# Reading a minibinder's interface with ferredoxin, mutation by mutation

The starting design was a 75-residue minibinder modelled against a bacterial ferredoxin, a small iron-sulfur protein.

Target sequence: MAYVINERCIGELDGSCVDVCPVDCIYEGLTKRYINPGECIDCGACLPECPVDAIVAPTEGPDPIWIDDNAAFFAVPLPGRDAPLGSPGGAYGTGGIGVDTPLVTSRTKE

Starting design: GYHFEGNPDLLRLLLLFRRDALARGLRNSRRNVERFLDYLAARPGVVDPKNMRIKSEEAAERAMMEFIEEELRRQ

A model of the two together, with the target as the first chain:
């Protein structure tokens, strides 16, 4: 089970979690970062780096809404795309994806 | 899994691996990290394969550099 980034990340641009992920599985949408659950190795390095405490360990009972959101970022075609991202094998080569899941977009519009 | 609980030395080595691998053009994908972990586990003088605890930091860093060099030659 993977670490999960919740709504506290929305609008946060720090990115310290990306710098410490050994498998580079933390991807940038538009307003929020997303952990690829198939790439995460559960090392926990990212959790203490988040200045807004947006990262939840699987043992801490993350909200299923955000478990699903993090998974959907990769498994479901994002707005404006024909195919899901899948598992790119690391965020470094993808750059910023530039779009959020519909859930995150709805939260930023209020 | 990968035995990270209570093993900060392994996590430190993986972060060093990410830094050096990226600097040398080797992608730090989950697959490459898992291959590196398997490489270490095959070296009981470097880590204890049952719990992946590092026996010698110098030997582990040397094994890391050897792994990166070998993977780059395979490219």

All structures and binding effects described here were predicted by computation, and none was measured.

The binder's first helix laid Leu11, Leu14 and Leu15 against the target's Cys43, Pro22 and Val20, respectively, while its Arg18 hydrogen-bonded to the target backbone. From the second helix, Arg30 reached the target loop spanning Gly38 to Ile41. Binder loops added contacts through Phe4 and residues 27 to 29.

Each variant was made from the current lead, the best binder so far, and compared with it. Mutations were carried forward only when the variant improved on that lead.

## Leu11 to Gln, Arg30 to Met

Leu11 rested on the target's Cys43. Arg30 lay against the target's Val23, Glu39 and Ile41 and hydrogen-bonded to the backbone of Gly38 and Cys40. Applied to the starting design, Gln11 and Met30 were predicted to disfavor binding. The variant could not be placed reliably, so the cause is uncertain: it may have missed a hydrophobic contact, arginine's hydrogen bonds, or both.

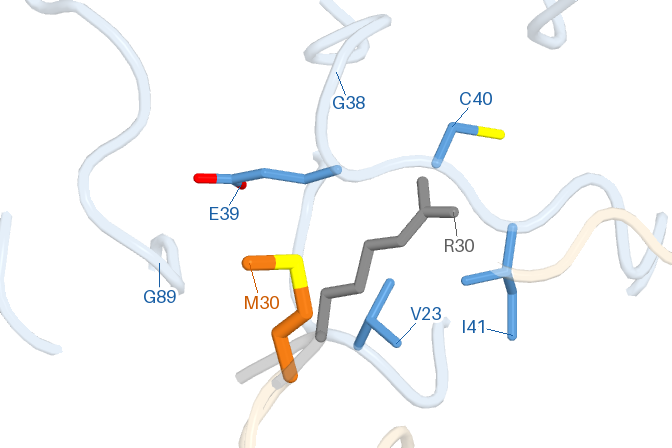
Arg30 to Met, with the old side chain gray, the new one orange, and target residues including Val23, Glu39 and Ile41 blue. These views use one predicted model apiece and draw its polar contacts as dashes; the text goes by what most predictions agree on, which may be fewer bonds.

## Leu11 to Arg, Leu14 to Tyr, Arg27 to Glu

The leucines touched the target's Cys43 and Pro22, and Arg27 bonded to its Pro88 backbone. These mutations likely made a looser binder than the current lead. No dependable pose emerged, though added charge and bulk plausibly suited the nonpolar patch poorly.

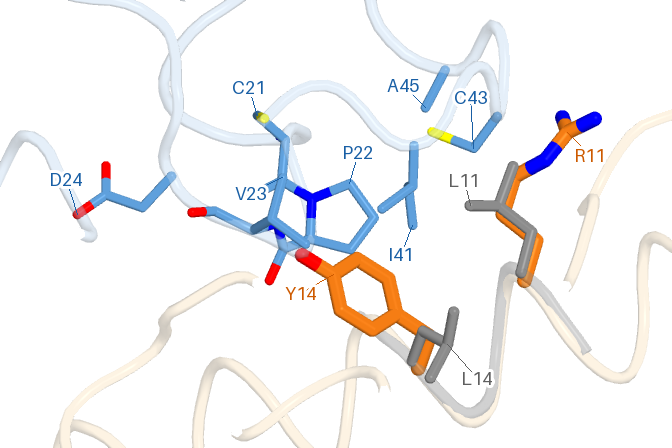
Leu14 to Tyr and Leu11 to Arg, laid onto the earlier design's pose near the target's Pro22 and Cys43.

## Arg27 to Gly, Val33 to Ile

Arg27 bonded to the target's Pro88 backbone, and Val33 sat on its Val23. Set against the current lead, this variant was indistinguishable in predicted binding and was not kept. Gly27 made no lasting contact, while Ile33 reached the target's Pro22 as well as Val23. Gain and loss may have cancelled.

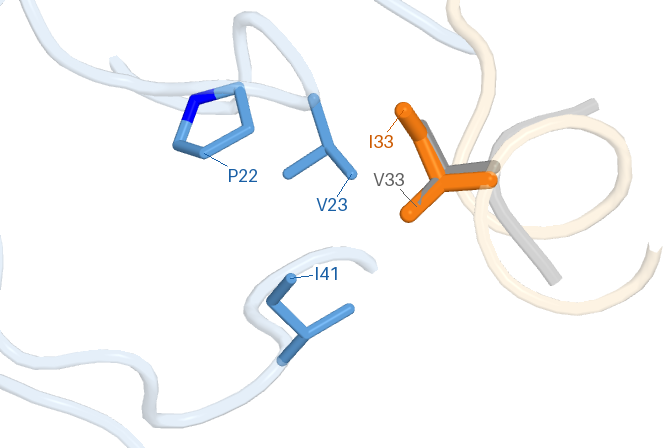
Val33 to Ile beside the target's Pro22, Val23 and Ile41.

## Asn28 to Ile, Arg30 to Val

Both original residues bonded to the target backbone, Asn28 at Pro22 and Arg30 at Gly38 and Cys40. With these mutations made, binding was likely to be comparable, and the lead stayed. Both new side chains met the target's Val23, and Val30 also touched its Glu39. Nonpolar packing perhaps made up for the missing hydrogen bonds.

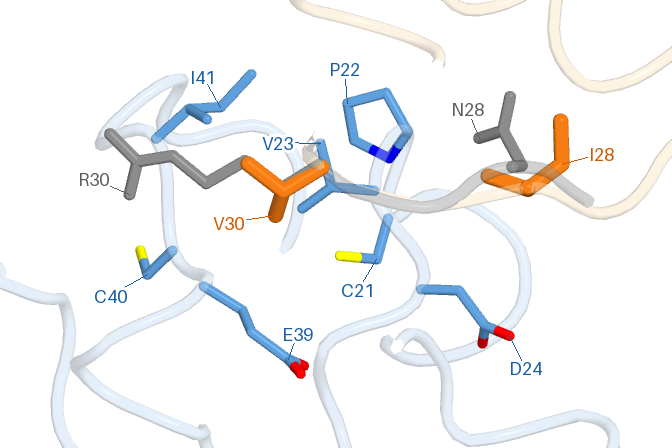
Arg30 to Val and Asn28 to Ile near the target's Pro22, Val23 and Glu39.

## Arg18 to Ile, Arg30 to Ser

Arg18 bonded to the target backbone at Val18, Asp19 and Cys21, as Arg30 did at Gly38 and Cys40. Our model estimated that replacing both diminished binding. It gave no trustworthy arrangement, but losing long hydrogen-bond donors from both helices is a plausible cause.

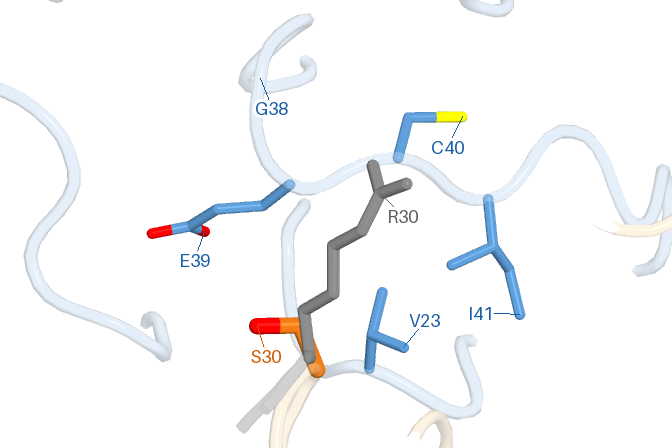
Arg30 to Ser with the target's Val23 and Gly38 through Ile41.

## Phe4 to Ile, Leu11 to Ile

Phe4 covered the target's Ile41 and Cys43, and Leu11 shared the latter. Once both isoleucines were in the sequence, predicted affinity was higher, and this variant became the current lead.

Ile4 kept the same partners, and Ile11 grazed the target's Cys43 and Ala45. Nearby, the binder's Glu5 gained a hydrogen bond to the target's Tyr3 and contact with its Cys43. The branched side chains may have let this end settle better, though neither can be credited alone.

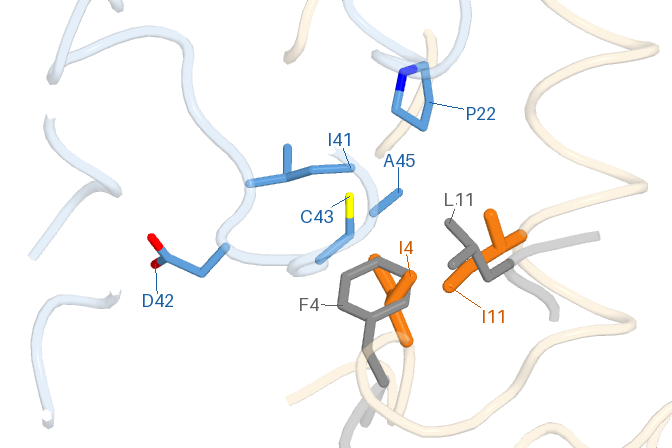
Phe4 to Ile and Leu11 to Ile by the target's Ile41, Cys43 and Ala45.

## Ile11 to Tyr, Asn28 to Lys, Arg30 to His

Ile11 brushed the target's Cys43 and Ala45, Asn28 now bonded to its Pro22 and Asp24, and Arg30 held its Gly38 and Cys40. Applied to the current lead, the mutations disfavored computed binding.

Tyr11 bonded to the target's Val20 backbone, while Lys28 and His30 bonded to its Pro88 and Gly89. The binder's Leu14 also lost the target's Pro22, suggesting that new contacts came at the expense of more useful ones.

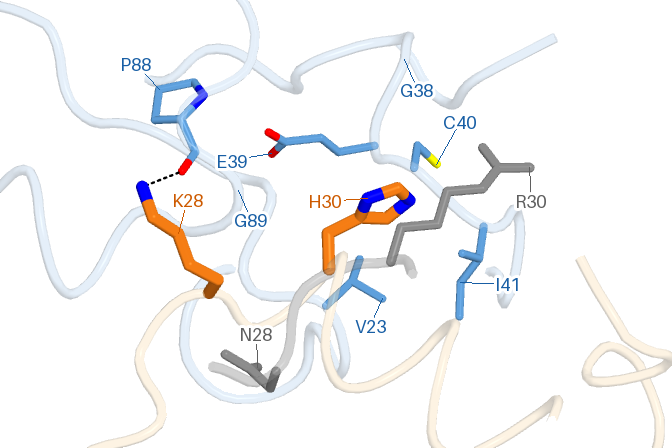
Arg30 to His and Asn28 to Lys among the target's Val23, Glu39, Pro88 and Gly89.

## Asn28 to Lys, Arg30 to Asn

Asn28 engaged the target from Pro22 to Asp24, and Arg30 from Gly38 to Ile41. With both replaced, binding was likely to be far poorer. The complex could not be modelled with confidence. Possibly these polar replacements gave up the original bonds without the packing that isoleucine and valine had offered.

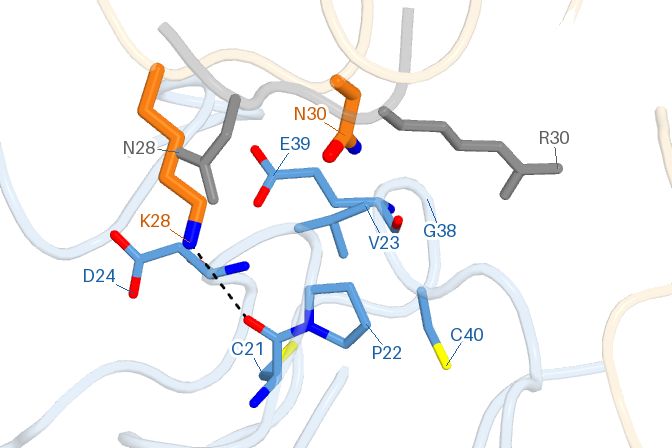
Arg30 to Asn and Asn28 to Lys near the target's Pro22, Asp24 and Glu39.

## Glu5 to Phe, Arg18 to Lys, Arg30 to His

Glu5 touched the target's Tyr3 and Cys43. Arg18 bonded to the target's Val18 and Asp19 backbone and formed a salt bridge with its Asp24, while Arg30 held its Gly38 and Cys40. Our model estimated that the mutations boosted binding, and all three were carried forward.

Phe5 lightly touched the target's Tyr3 and Asp42 to Gly44. Lys18 kept the salt bridge, bonded to the target's Asp19 and Cys21 backbone and lay against its Pro22. His30 bonded to the target's Glu39 backbone. Lysine's fit may have helped, as may removing a negative charge near an acidic surface.

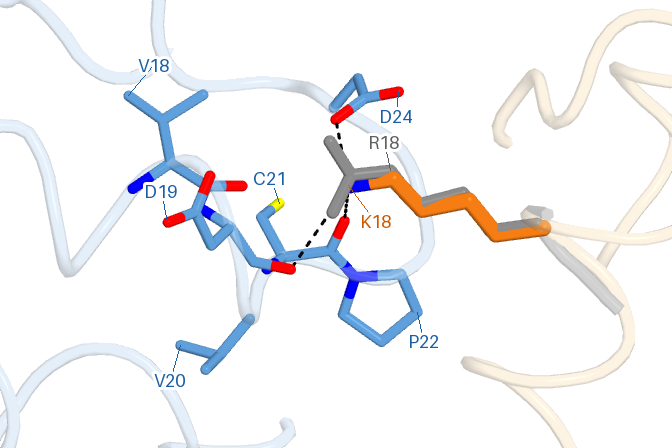
Arg18 to Lys alongside the target's Val18 through Pro22 and Asp24.

## Lys18 to Val, His30 to Phe

Lys18 paired with the target's Asp24, and both residues bonded to its backbone. This pair of mutations likely made a far looser binder. Its position on the target was unresolved, but neither new side chain can donate a hydrogen bond or form a salt bridge, which could explain the drop.

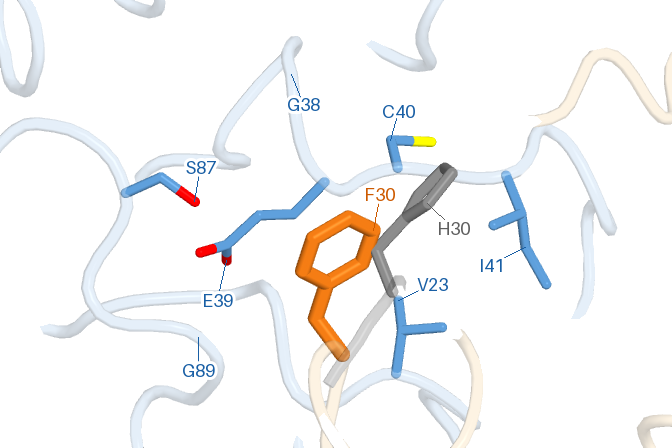
His30 to Phe near the target's Val23, Glu39 and Ile41.

## Leu15 to Tyr, Leu22 to Trp, His30 to Lys

Leu15 sat on the target's Val20 and Pro22, Leu22 on its Tyr92, and His30 on its Glu39 and Ile41. Set against the current lead, the variant was far inferior in modelled binding. Trp22 and Lys30 kept similar neighbors, but Tyr15 only skimmed the target's Asp19. Lost packing at position 15 is the leading suspect, though it was not tested alone.

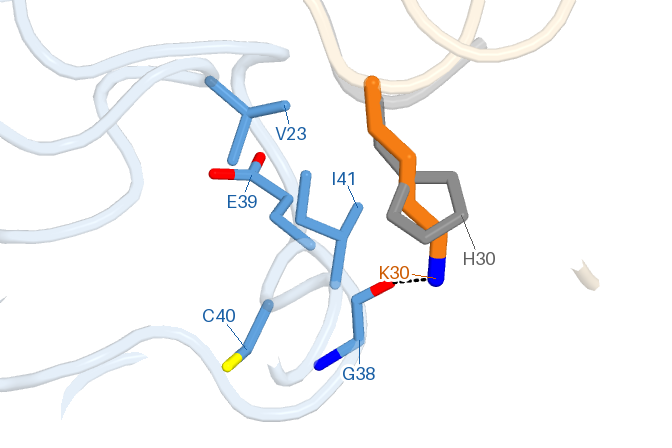
His30 to Lys with the target's Val23 and Gly38 through Ile41.

## Leu22 to Tyr, Glu34 to Asp

Leu22 leaned on the target's Tyr92, and Glu34 had no regular partner. Once both mutations were in, expected affinity was lower. Tyr22 kept the old contact and hydrogen-bonded to the target's Asp24, while the binder's Lys18 lost its salt bridge there. Tyrosine may have competed with lysine for the same carboxylate.

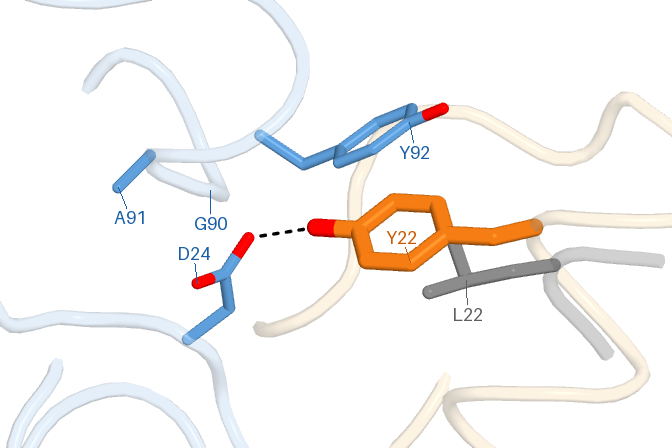
Leu22 to Tyr beside the target's Asp24 and Tyr92.

## His30 to Arg, Gly45 to Leu

His30 bonded to the target's Glu39 backbone, while Gly45 made no consistent contact. Applied to the current lead, these mutations were predicted to favor binding, and both were kept. The restored Arg30 again bonded to the target's Gly38 and Cys40 backbone, which probably suits its long reach and forked tip. Leu45 found no stable partner, so the contacts do not explain any part it played.

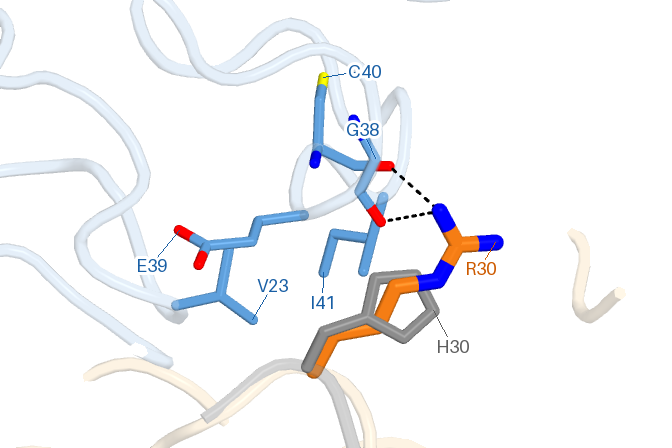
His30 to Arg by the target's Gly38, Glu39, Cys40 and Ile41.

## Leu15 to Met, Ser29 to Tyr

Leu15 covered the target's Val20 and Pro22, and Ser29 lay against its Gly89. With these mutations made, binding was likely to be much poorer. No clear binding arrangement was found. Methionine may have lacked leucine's shape, or tyrosine may have crowded a space suited to serine.

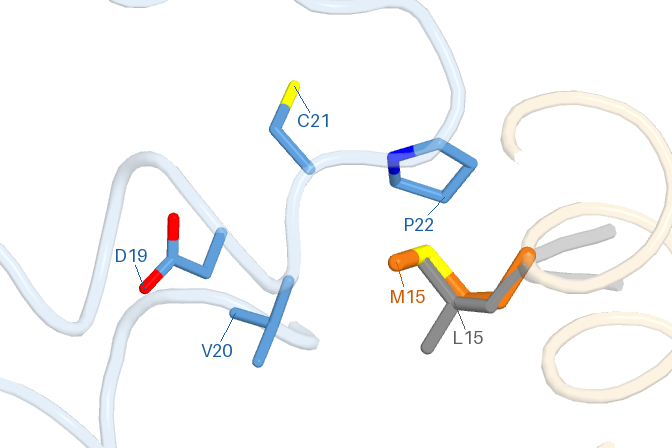
Leu15 to Met next to the target's Asp19 through Pro22.

## Phe5 to Ile, Arg27 to Tyr

Phe5 grazed the target's Tyr3 and Asp42 to Gly44, and Arg27 now bonded to its Gly90 and Tyr92 backbone. Our model estimated that the mutations greatly diminished binding. Ile5 retained most of the light contacts, but Tyr27 merely brushed the target's Gly93. The lost bonds may have mattered, although an earlier lead had tolerated Gly27 alongside Ile33, so tyrosine's bulk or the missing Phe5 ring could also be responsible.

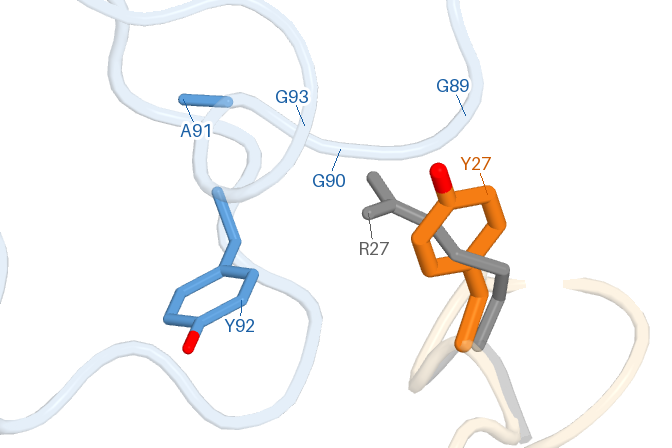
Arg27 to Tyr along the target's Gly89 through Gly93.

## Phe5 to Glu, Lys18 to Ile

Phe5 lay near the target's Tyr3 and Asp42, while Lys18 bonded to its Val18 and Cys21 backbone and paired with its Asp24. Once Glu5 and Ile18 were in the sequence, predicted affinity was far lower. Ile18 rested on the target's Val20 and Pro22 without polar bonds, and Glu5 scarcely reached its Asp42 and Thr59. Removing a salt bridge while adding negative charge probably suited this acidic surface badly.

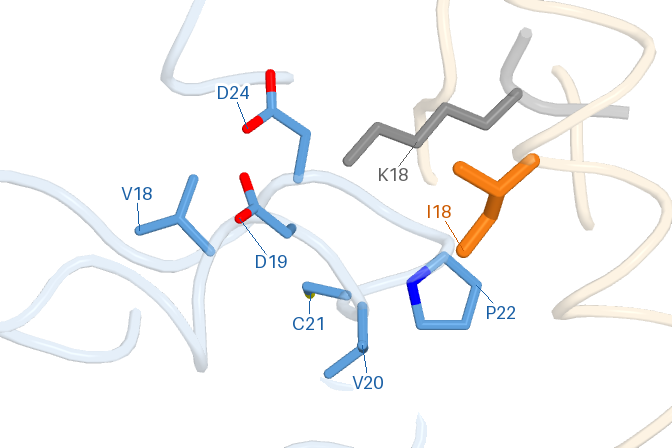
Lys18 to Ile with the target's Val20, Pro22 and Asp24.

## The final design

The best design was the lead that emerged from His30 to Arg and Gly45 to Leu: GYHIFGNPDLIRLLLLFKRDALARGLRNSRRNVERFLDYLAARPLVVDPKNMRIKSEEAAERAMMEFIEEELRRQ

It differed from the start by Phe4 to Ile, Glu5 to Phe, Leu11 to Ile, Arg18 to Lys and Gly45 to Leu. Its predicted binding was far better, and its interface was modelled with confidence.

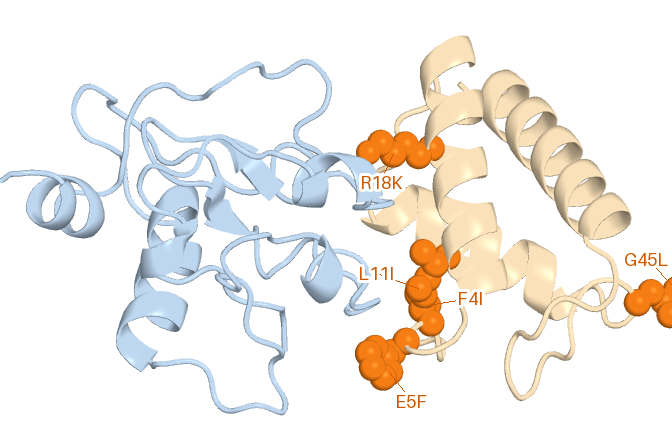
The final complex, with the target pale blue, the binder pale orange and side chains that differ from the start as orange spheres.

## What this target wants from a binder

The predictions favor aliphatic side chains over the target's nonpolar patches: Ile4 and Ile11 around its Cys43, Leu14 and Leu15 over its Pro22 and Val20, Leu22 on its Tyr92, and Val33 on its Val23. They also favor hydrogen-bond donors facing exposed backbone, especially Lys18, which pairs with the target's Asp24 too, and Arg30, supported by the binder's Arg27 and Asn28. Position 30 accepted valine or histidine in some combinations, and the best designs carried phenylalanine at position 5.

The predictions argue against hydrophobic replacements at binder position 18, lysine at 28, polar or charged residues at 11, replacing Leu15, and aromatic bulk at 22. Because every variant combined mutations, these are inferences from patterns. Overall, they favor snug nonpolar packing combined with positive side chains that reach the target's backbone and its Asp24.